# Redesigning a minibinder for a HEPN domain-containing protein, substitution by substitution

The target is a HEPN domain-containing protein from an unclassified member of the Euryarchaeota.

Target sequence: MARRKSSLAASEEWFRKARRNLRVANANLDAGFVDVAAFYAQQAAEFALKALQIHRTGQFGRIHDLTRLSRELSAPPRILKLAALVTPAYVAARYPDAGGKITRRLAESMMEAARRIVRWVRRQMV
Starting minibinder, the first template: SNDDFKEVLKIFIKILKNHKFSPDQKEDIVEIFDDFVEVIEEHPDIDPEMRKLIKELIKLIKKLQ

The two are predicted to dock like this:
């Protein structure tokens, strides 16, 4: 009983942060900070998926691998592909010396992918 | 799209060629790439360029290990 209420509050907080990350991503894309926009799109997807994990199990792991997290949550193939599409934003942000630049076009695709993941998660939590 | 995934594959390949990975980084990156490849190989319409890029990525991941 107490664990369930605390889990629901945590789940709500992670999902609210996911939507905030989408707003941050959009603002940075509009300002021309393409790599930052892509990173926050990935963070939005990650936070949404973790919100769902908390919602269903009462806890979350430290997984940053979105395709693995999505598969553990039984996401359909279309969501798995969207998770795969945003994964490079995390990797590129971790290794900025490597020259893996994300184009504006790809960042826009990543942002749309993140929006679709967030919407899918919302439907799973009702 | 196939074009988006080709760009992703090229980004991963560039990172694997250009960054020197620590042991902890190797564990994380291998796991991410293996899981990514599994999802992409489930894609029904992989064209020849995309398959070549997937093969190159797998080769670089093995070299990293």
């Amino acid at each position: 009983m107490a664990r369930r209420k605390s889990s629901l509050a945590a789940s709500e907080e992670w999902f609210r942060k996911a939507r905030r990350n989408l707003r941050v991503a959009n603002a940075n894309l509009d300002a021309g900070f393409v790599d930052v926009a892509a990173f926050y799109a990935q963070q939005a997807a990650e936070f949404a998926l973790k919100a769902l994990q908390i919602h269903r199990t009462g806890q979350f792991g430290r997984i940053h691998d979105l395709t693995r997290l999505s598969r553990e949550l039984s996401a359909p193939p279309r969501i798995l592909k969207l998770a795969a599409l945003v994964t490079p934003a995390y990797v590129a942000a971790r290794y900025p010396d490597a020259g893996g630049k994300i184009t504006r076009r790809l960042a826009e695709s990543m942002m749309e992918a993140a929006r679709r993941i967030v919407r899918w998660v919302r439907r799973q939590m009702v | 799209s196939n074009d988006d995934f080709k760009e992703v594959l090229k980004i991963f390949i560039k990172i694997l060629k250009n960054h020197k990975f620590s042991p902890d980084q190797k564990e994380d990156i291998v796991e991410i790439f293996d899981d990514f490849v599994e999802v992409i190989e489930e894609h029904p319409d992989i064209d020849p360029e995309m398959r070549k890029l997937i093969k190159e990525l797998i080769k670089l991941i093995k070299k990293l290990q």

Every structure and every binding outcome below was computed by a model; none of it was measured.

1. In simulations of the complex with the target, the F12L + I32L variant was predicted to bind more favorably than the starting design, so both substitutions entered the template. Position 12 is on the binder's first helix, where the phenylalanine had rested on the target's T87, P88 and V91; the leucine kept P88 and V91. Position 32 is on the second helix, and its leucine held the target's D65 and Y90 while adding T87. Both new side chains are greasy, like the ones they replaced, but the contacts roughly balance and don't explain the predicted gain.

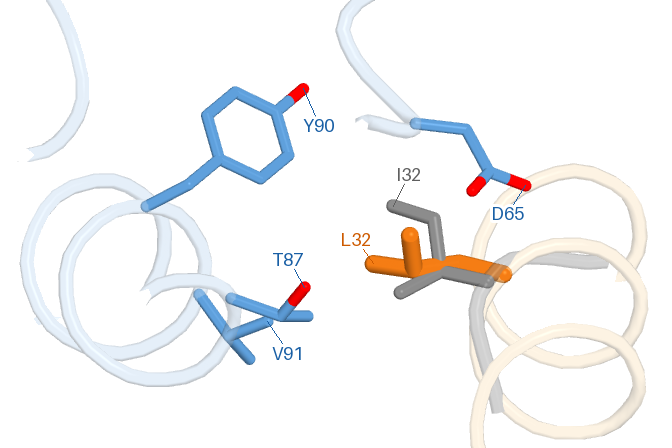
Binder substitution I32L near target residues D65, T87, Y90 and V91, with the old side chain in gray, the new one in orange and the target in blue. Throughout, dashed lines are the polar contacts of just the one model drawn; the text goes by what most predictions agree on, which may be fewer bonds.

2. Incorporating V8A + K52E was predicted to reduce affinity, and the template stayed as it was. V8, on helix 1, had pressed against the target's P88 and L106; the alanine only grazed them. Position 52, on helix 3, had no steady target contact with either residue. The likely reason is size: alanine is too small to fill the greasy spot that valine had covered. The binder's E31 also lost its salt bridge with the target's R68, so the damage was not purely local.

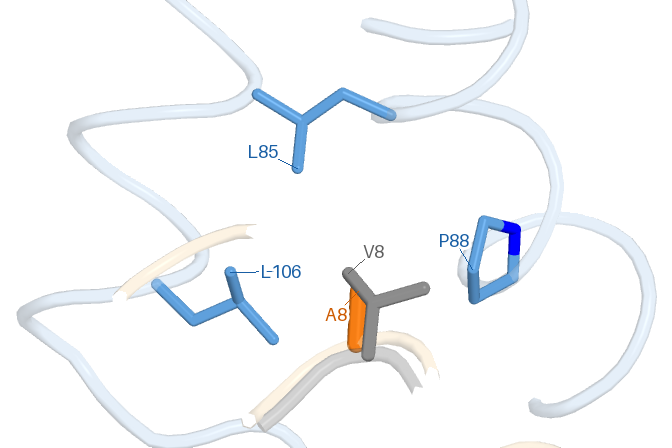
Binder substitution V8A beside target residues L85, P88 and L106.

3. In the D3Q + D4A variant, predicted recognition of the target was poorer, and neither substitution was kept. At the start of helix 1, the binder's D4 had formed a salt bridge with the target's R105, a hydrogen bond to S109 and a contact with L106. Alanine, with no charge or polar group in its side chain, left only faint touches. D3 had little contact to lose, so the loss of D4's polar links is the likelier cause.

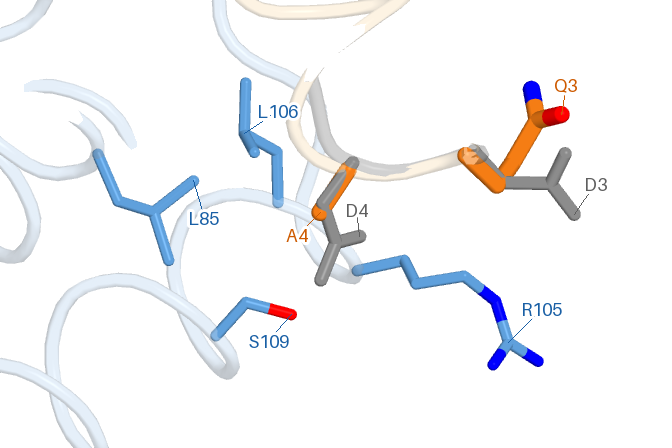
Binder substitutions D4A and D3Q near target residues L85, R105, L106 and S109.

4. The I29M + H43D variant — no gain, no loss in predicted binding, so the template was unchanged. On helix 2, methionine rested on the target's Y95 just as isoleucine had, one greasy side chain standing in for another. In the loop after that helix, D43 kept the contact with the target's K81 and added a salt bridge to it. That opposite-charge pairing looks sensible, yet it brought no predicted benefit.

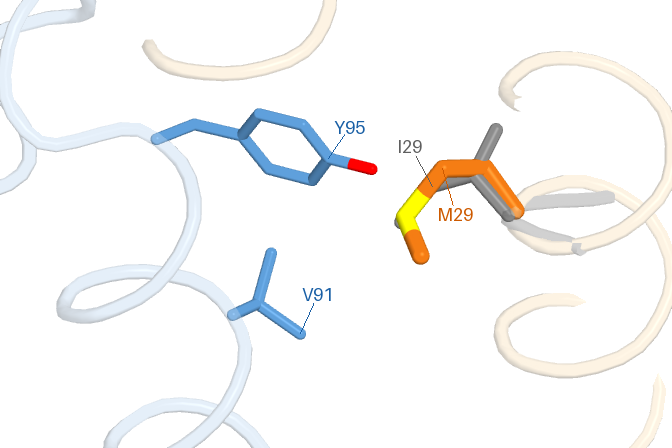
Binder substitution I29M near target residues V91 and Y95.

5. In simulations of the complex with the target, the V8T + E38V variant was predicted to bind far less favorably than the template, and it was dropped. Threonine at position 8 kept the target's P88 but lost L106. On helix 2, E38 had formed a salt bridge with the target's R71, and uncharged valine could not. Threonine is close to valine in size but more polar, so a poorer fit with greasy neighbors is a fair inference. How much of the large predicted drop belongs to each substitution can't be told.

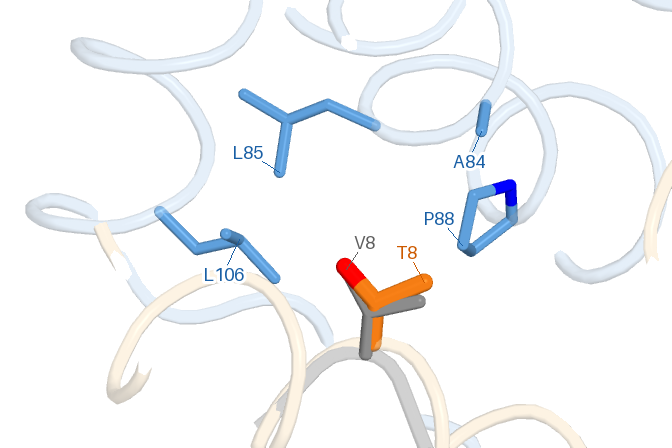
Binder substitution V8T near target residues A84, L85, P88 and L106.

6. Incorporating D4Y + E42H was predicted to reduce affinity, so the template carried on without them. Tyrosine at position 4 lay against the target's L106 and S109, but D4's salt bridge with R105 and hydrogen bond to S109 were gone. Near the end of helix 2, E42 had paired with the target's R71, while histidine had no steady contact. Both substitutions removed a negative charge facing a target arginine, which probably explains the result better than any shortage of contact.

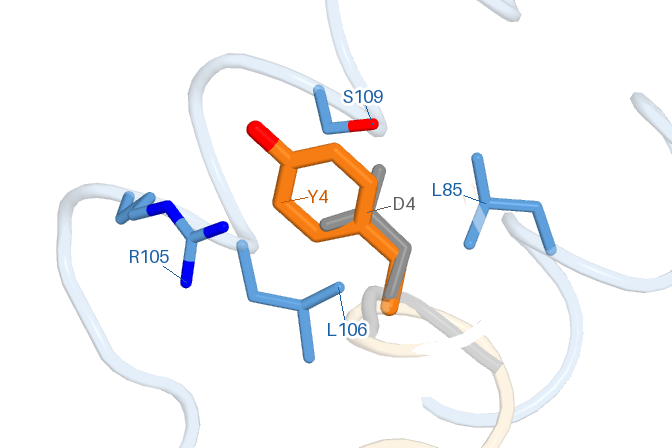
Binder substitution D4Y near target residues L85, R105, L106 and S109.

7. In the V39Y + I40V variant, predicted recognition of the target was much poorer, and the template was retained. V39, on helix 2, had sat against the target's T67 and L80. Tyrosine gave up T67 but reached L80, K81 and A84. Next door, I40 had touched the target only lightly, and valine had no steady contact. Tyrosine's extra bulk may have disturbed the surroundings, since the binder's H43 and E31 also lost contacts with the target's K81 and R68.

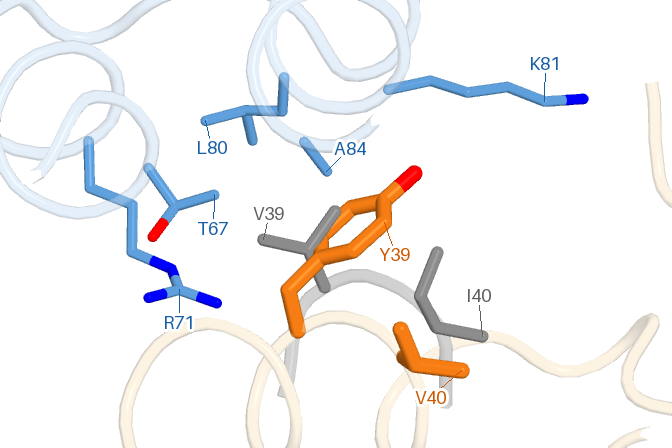
Binder substitutions V39Y and I40V near target residues T67, R71, L80, K81 and A84.

8. The E7Y + N18D variant — no gain, no loss in predicted binding, and the template stayed put. On helix 1, E7 had a hydrogen bond to the target's T103 and a salt bridge with R105. Tyrosine replaced these with a hydrogen bond to the backbone of K101, while still resting on T103 and L106. Further along the helix, N18 had bonded to the backbone of the target's A98, and aspartate lost that contact. Tyrosine's mix of ring and polar group may have made up for what went missing.

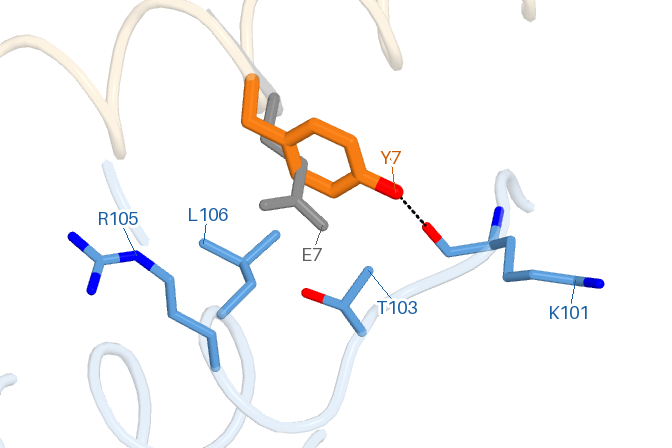
Binder substitution E7Y near target residues K101, T103, R105 and L106.

9. In simulations of the complex with the target, the I11V + F36V variant was predicted to bind more favorably than the template, and both substitutions were carried forward. On helix 1, V11 kept the target's G100 and exchanged I102 for P88. On helix 2, V36 met the target's T87 where phenylalanine had met A84. Both changes made a greasy side chain smaller, which may have eased the fit. The contacts were otherwise mixed, with some gained and some lost nearby, and they don't show which substitution mattered more.

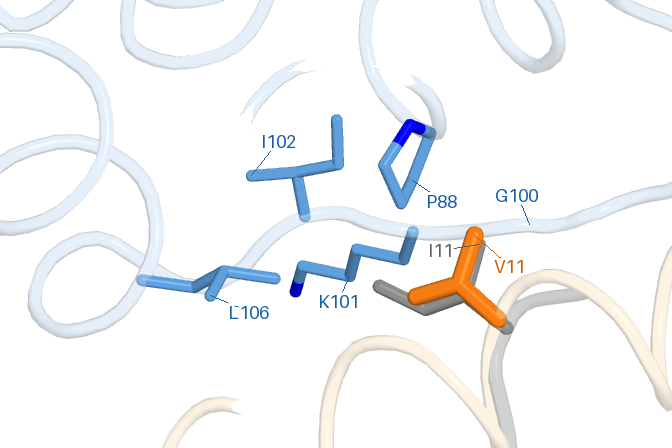
Binder substitution I11V near target residues P88, G100, K101, I102 and L106.

10. Incorporating E7Y + F21L was predicted to reduce affinity, and the template did not change. In this template E7 met only the target's L106; tyrosine added T103. F21, in the loop after helix 1, had rested on the target's Y95, and leucine kept that contact and added A98. Yet the binder's H19 lost Y95, and I15 lost A92 and G100. E7Y had been tolerated in another pairing, so suspicion falls on F21L, perhaps through the loss of an aromatic ring beside Y95.

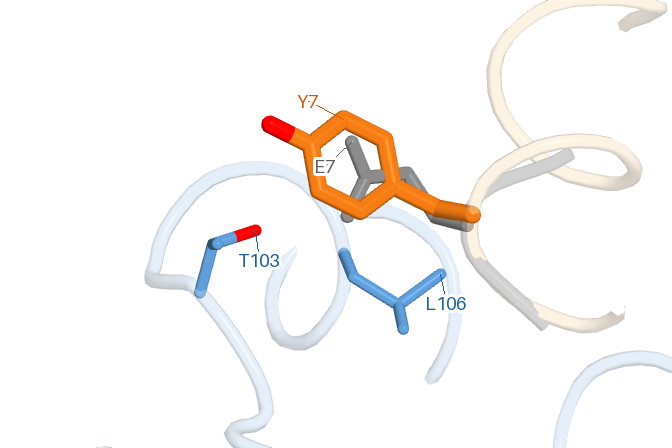
Binder substitution E7Y near target residues T103 and L106.

11. In the D4P + I15L variant, predicted recognition of the target was poorer, and the pair was set aside. Proline at position 4 kept the target's L85 but lost the hydrogen bond to S109, which its side chain has no polar group to replace. That is the more evident reason. In the middle of helix 1, L15 held on to the target's V91, A92, A98 and G100 but let go of Y95, so it may have contributed too.

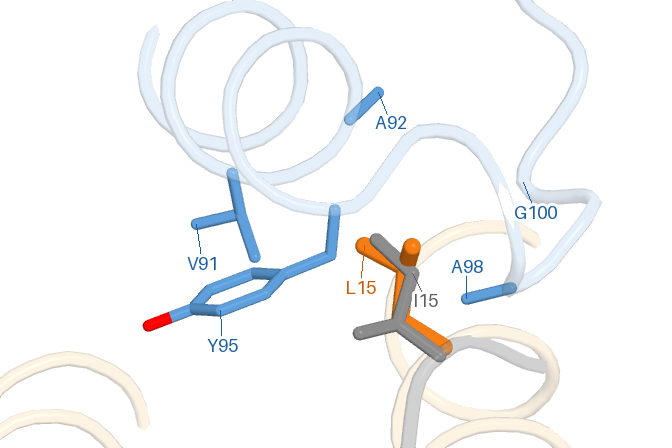
Binder substitution I15L near target residues V91, A92, Y95, A98 and G100.

12. The K10R + K14E variant — no gain, no loss in predicted binding, so the template stood. Position 10, on helix 1, had no steady target contact as lysine or as arginine, and both carry a positive charge. K14 had sat against the target's G99, and glutamate did the same while adding G100. Glycine has no charged side chain, which may be why reversing the charge here made little difference.

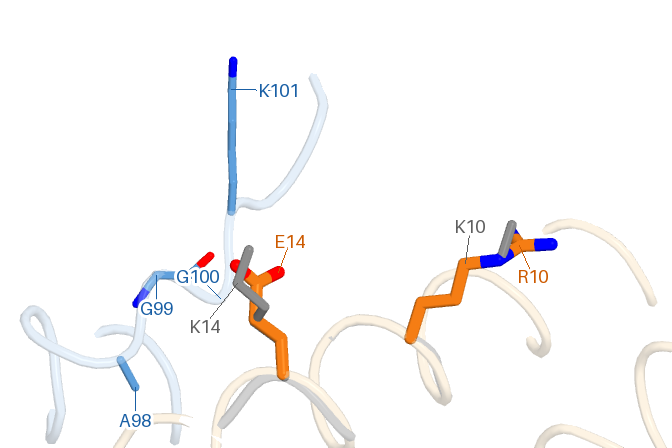
Binder substitutions K14E and K10R near target residues A98, G99, G100 and K101.

13. In simulations of the complex with the target, the I15F + L32D variant was predicted to bind far less favorably than the template, which was kept. F15 retained the target's V91, Y95 and A98 but lost A92 and G100. On helix 2, L32 had covered the target's D65, T87 and Y90; aspartate met only D65, another negative charge. That repulsion, with the loss of greasy contact, is a plausible main cause, though the larger ring at position 15 may share the blame.

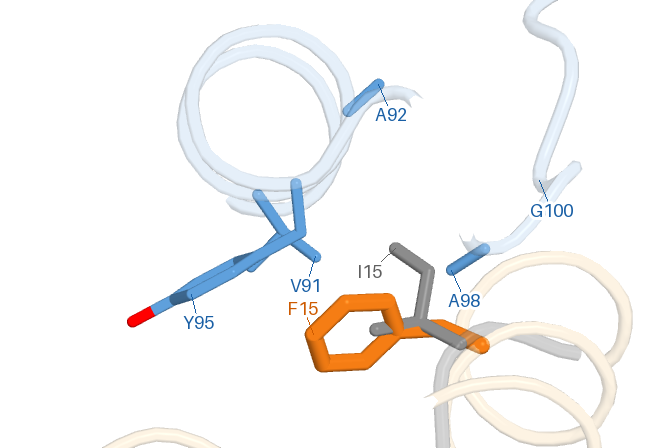
Binder substitution I15F near target residues V91, A92, Y95, A98 and G100.

14. Incorporating F5E + V36L was predicted to reduce affinity, and the template went on unaltered. F5, on helix 1, had lain against the target's K81, whereas E5 had no steady contact, despite carrying a charge that could in principle suit a lysine. On helix 2, L36 kept the target's T87 and gained A84. The likelier culprit is the lost greasy side chain at position 5, since position 36 gained contact, but the pair was not separated.

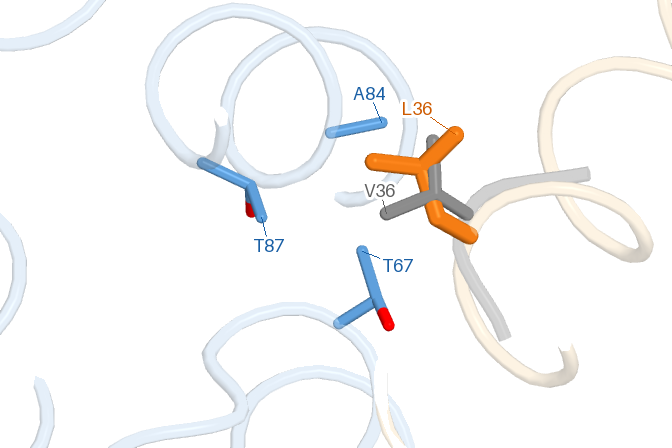
Binder substitution V36L near target residues T67, A84 and T87.

15. In the D35F + E38F variant, predicted recognition of the target was much poorer, and the template was left alone. D35, on helix 2, had formed a salt bridge with the target's R68, despite sitting near the like-charged D65. Phenylalanine instead spread over T67, R71, L80, A83 and A84. At position 38, a light touch on the target's R71 disappeared. More contact at position 35 did not mean better predicted binding: the change cost a salt bridge, and the binder's L32, V39 and H19 each lost a contact.

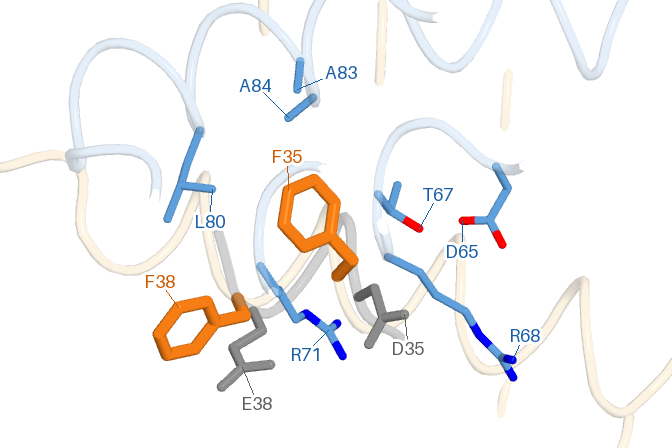
Binder substitutions D35F and E38F near target residues D65, T67, R68, R71, L80, A83 and A84.

16. The F5M + D28E variant — no gain, no loss in predicted binding, so neither substitution was adopted. Methionine at position 5 stayed on the target's K81 and added L85, so another greasy side chain served there. Near the start of helix 2, D28 had no steady target contact, while glutamate, longer with the same charge, formed a hydrogen bond to the target's Y90 and a salt bridge with R94. The contacts suggest a gain that the prediction did not show.

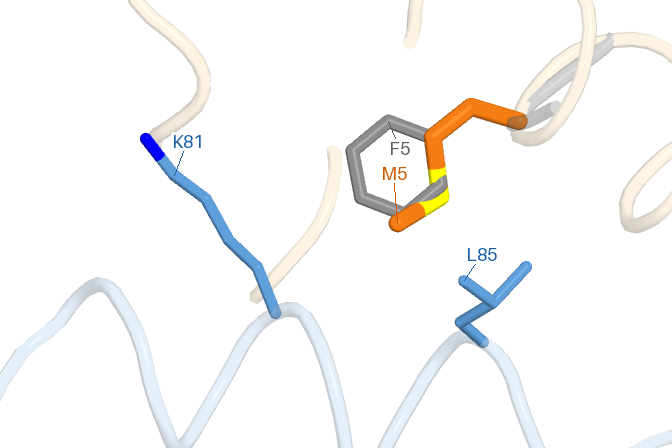
Binder substitution F5M near target residues K81 and L85.

17. In simulations of the complex with the target, the I29F + L32W variant was predicted to bind far less favorably than the template, and it was rejected. F29 still rested on the target's Y95. W32 kept D65 and Y90 and added H64 and V91, but lost T87. Elsewhere, the binder's H19 lost its hydrogen bond and contact with the target's D97. The two larger aromatic side chains on helix 2 were probably too bulky, though which one did more harm is unknown.

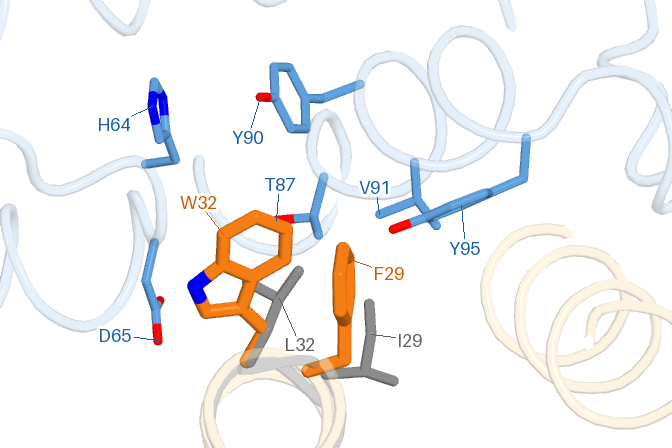
Binder substitutions L32W and I29F near target residues H64, D65, T87, Y90, V91 and Y95.

The best predicted design was therefore the starting minibinder with F12L, I32L, I11V and F36V.

Final sequence: SNDDFKEVLKVLIKILKNHKFSPDQKEDIVELFDDVVEVIEEHPDIDPEMRKLIKELIKLIKKLQ

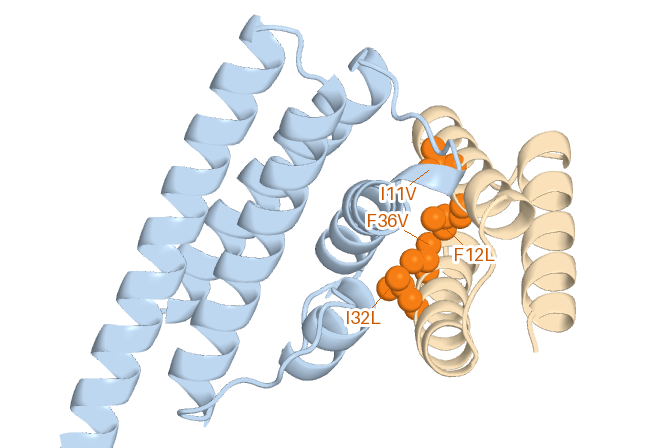
The whole final complex, with the target in pale blue, the binder in pale orange and the side chains that differ from the start as orange spheres.

What does this target want from a binder? The predictions favor a greasy strip along helices 1 and 2, fitted closely and edged with a few negative charges. On helix 1, V8, V11, L12 and I15 cover the target's L85, P88, V91, A98 and G100. Valine at position 8 fared better in prediction than alanine or threonine, and I15 was never improved by leucine or phenylalanine, although each was tried alongside another change. Position 5 accepted methionine but probably not glutamate.

On helix 2, leucine looks suited to position 32, between the target's D65, T87 and Y90; aspartate and tryptophan both came with large predicted losses. Valine is favored at positions 36 and 39, though its rivals there were also tested in pairs. F21, in the loop, is probably best left aromatic beside the target's Y95.

For charge, D4 looks worth keeping: alanine, tyrosine and proline all lost its hydrogen bond to the target's S109, and all fared worse in prediction. D35 and E42, which pair with the target's R68 and R71, also look valuable, though neither was tested alone. Positions 7, 10, 14, 28, 29 and 43 each tolerated at least one substitution.

What to avoid, on these predictions, is a polar or shrunken side chain at position 8, a negative charge at position 32 beside D65, and large aromatics forced onto helix 2. New contacts alone are a poor guide, since several candidates gained them and were still predicted to bind worse.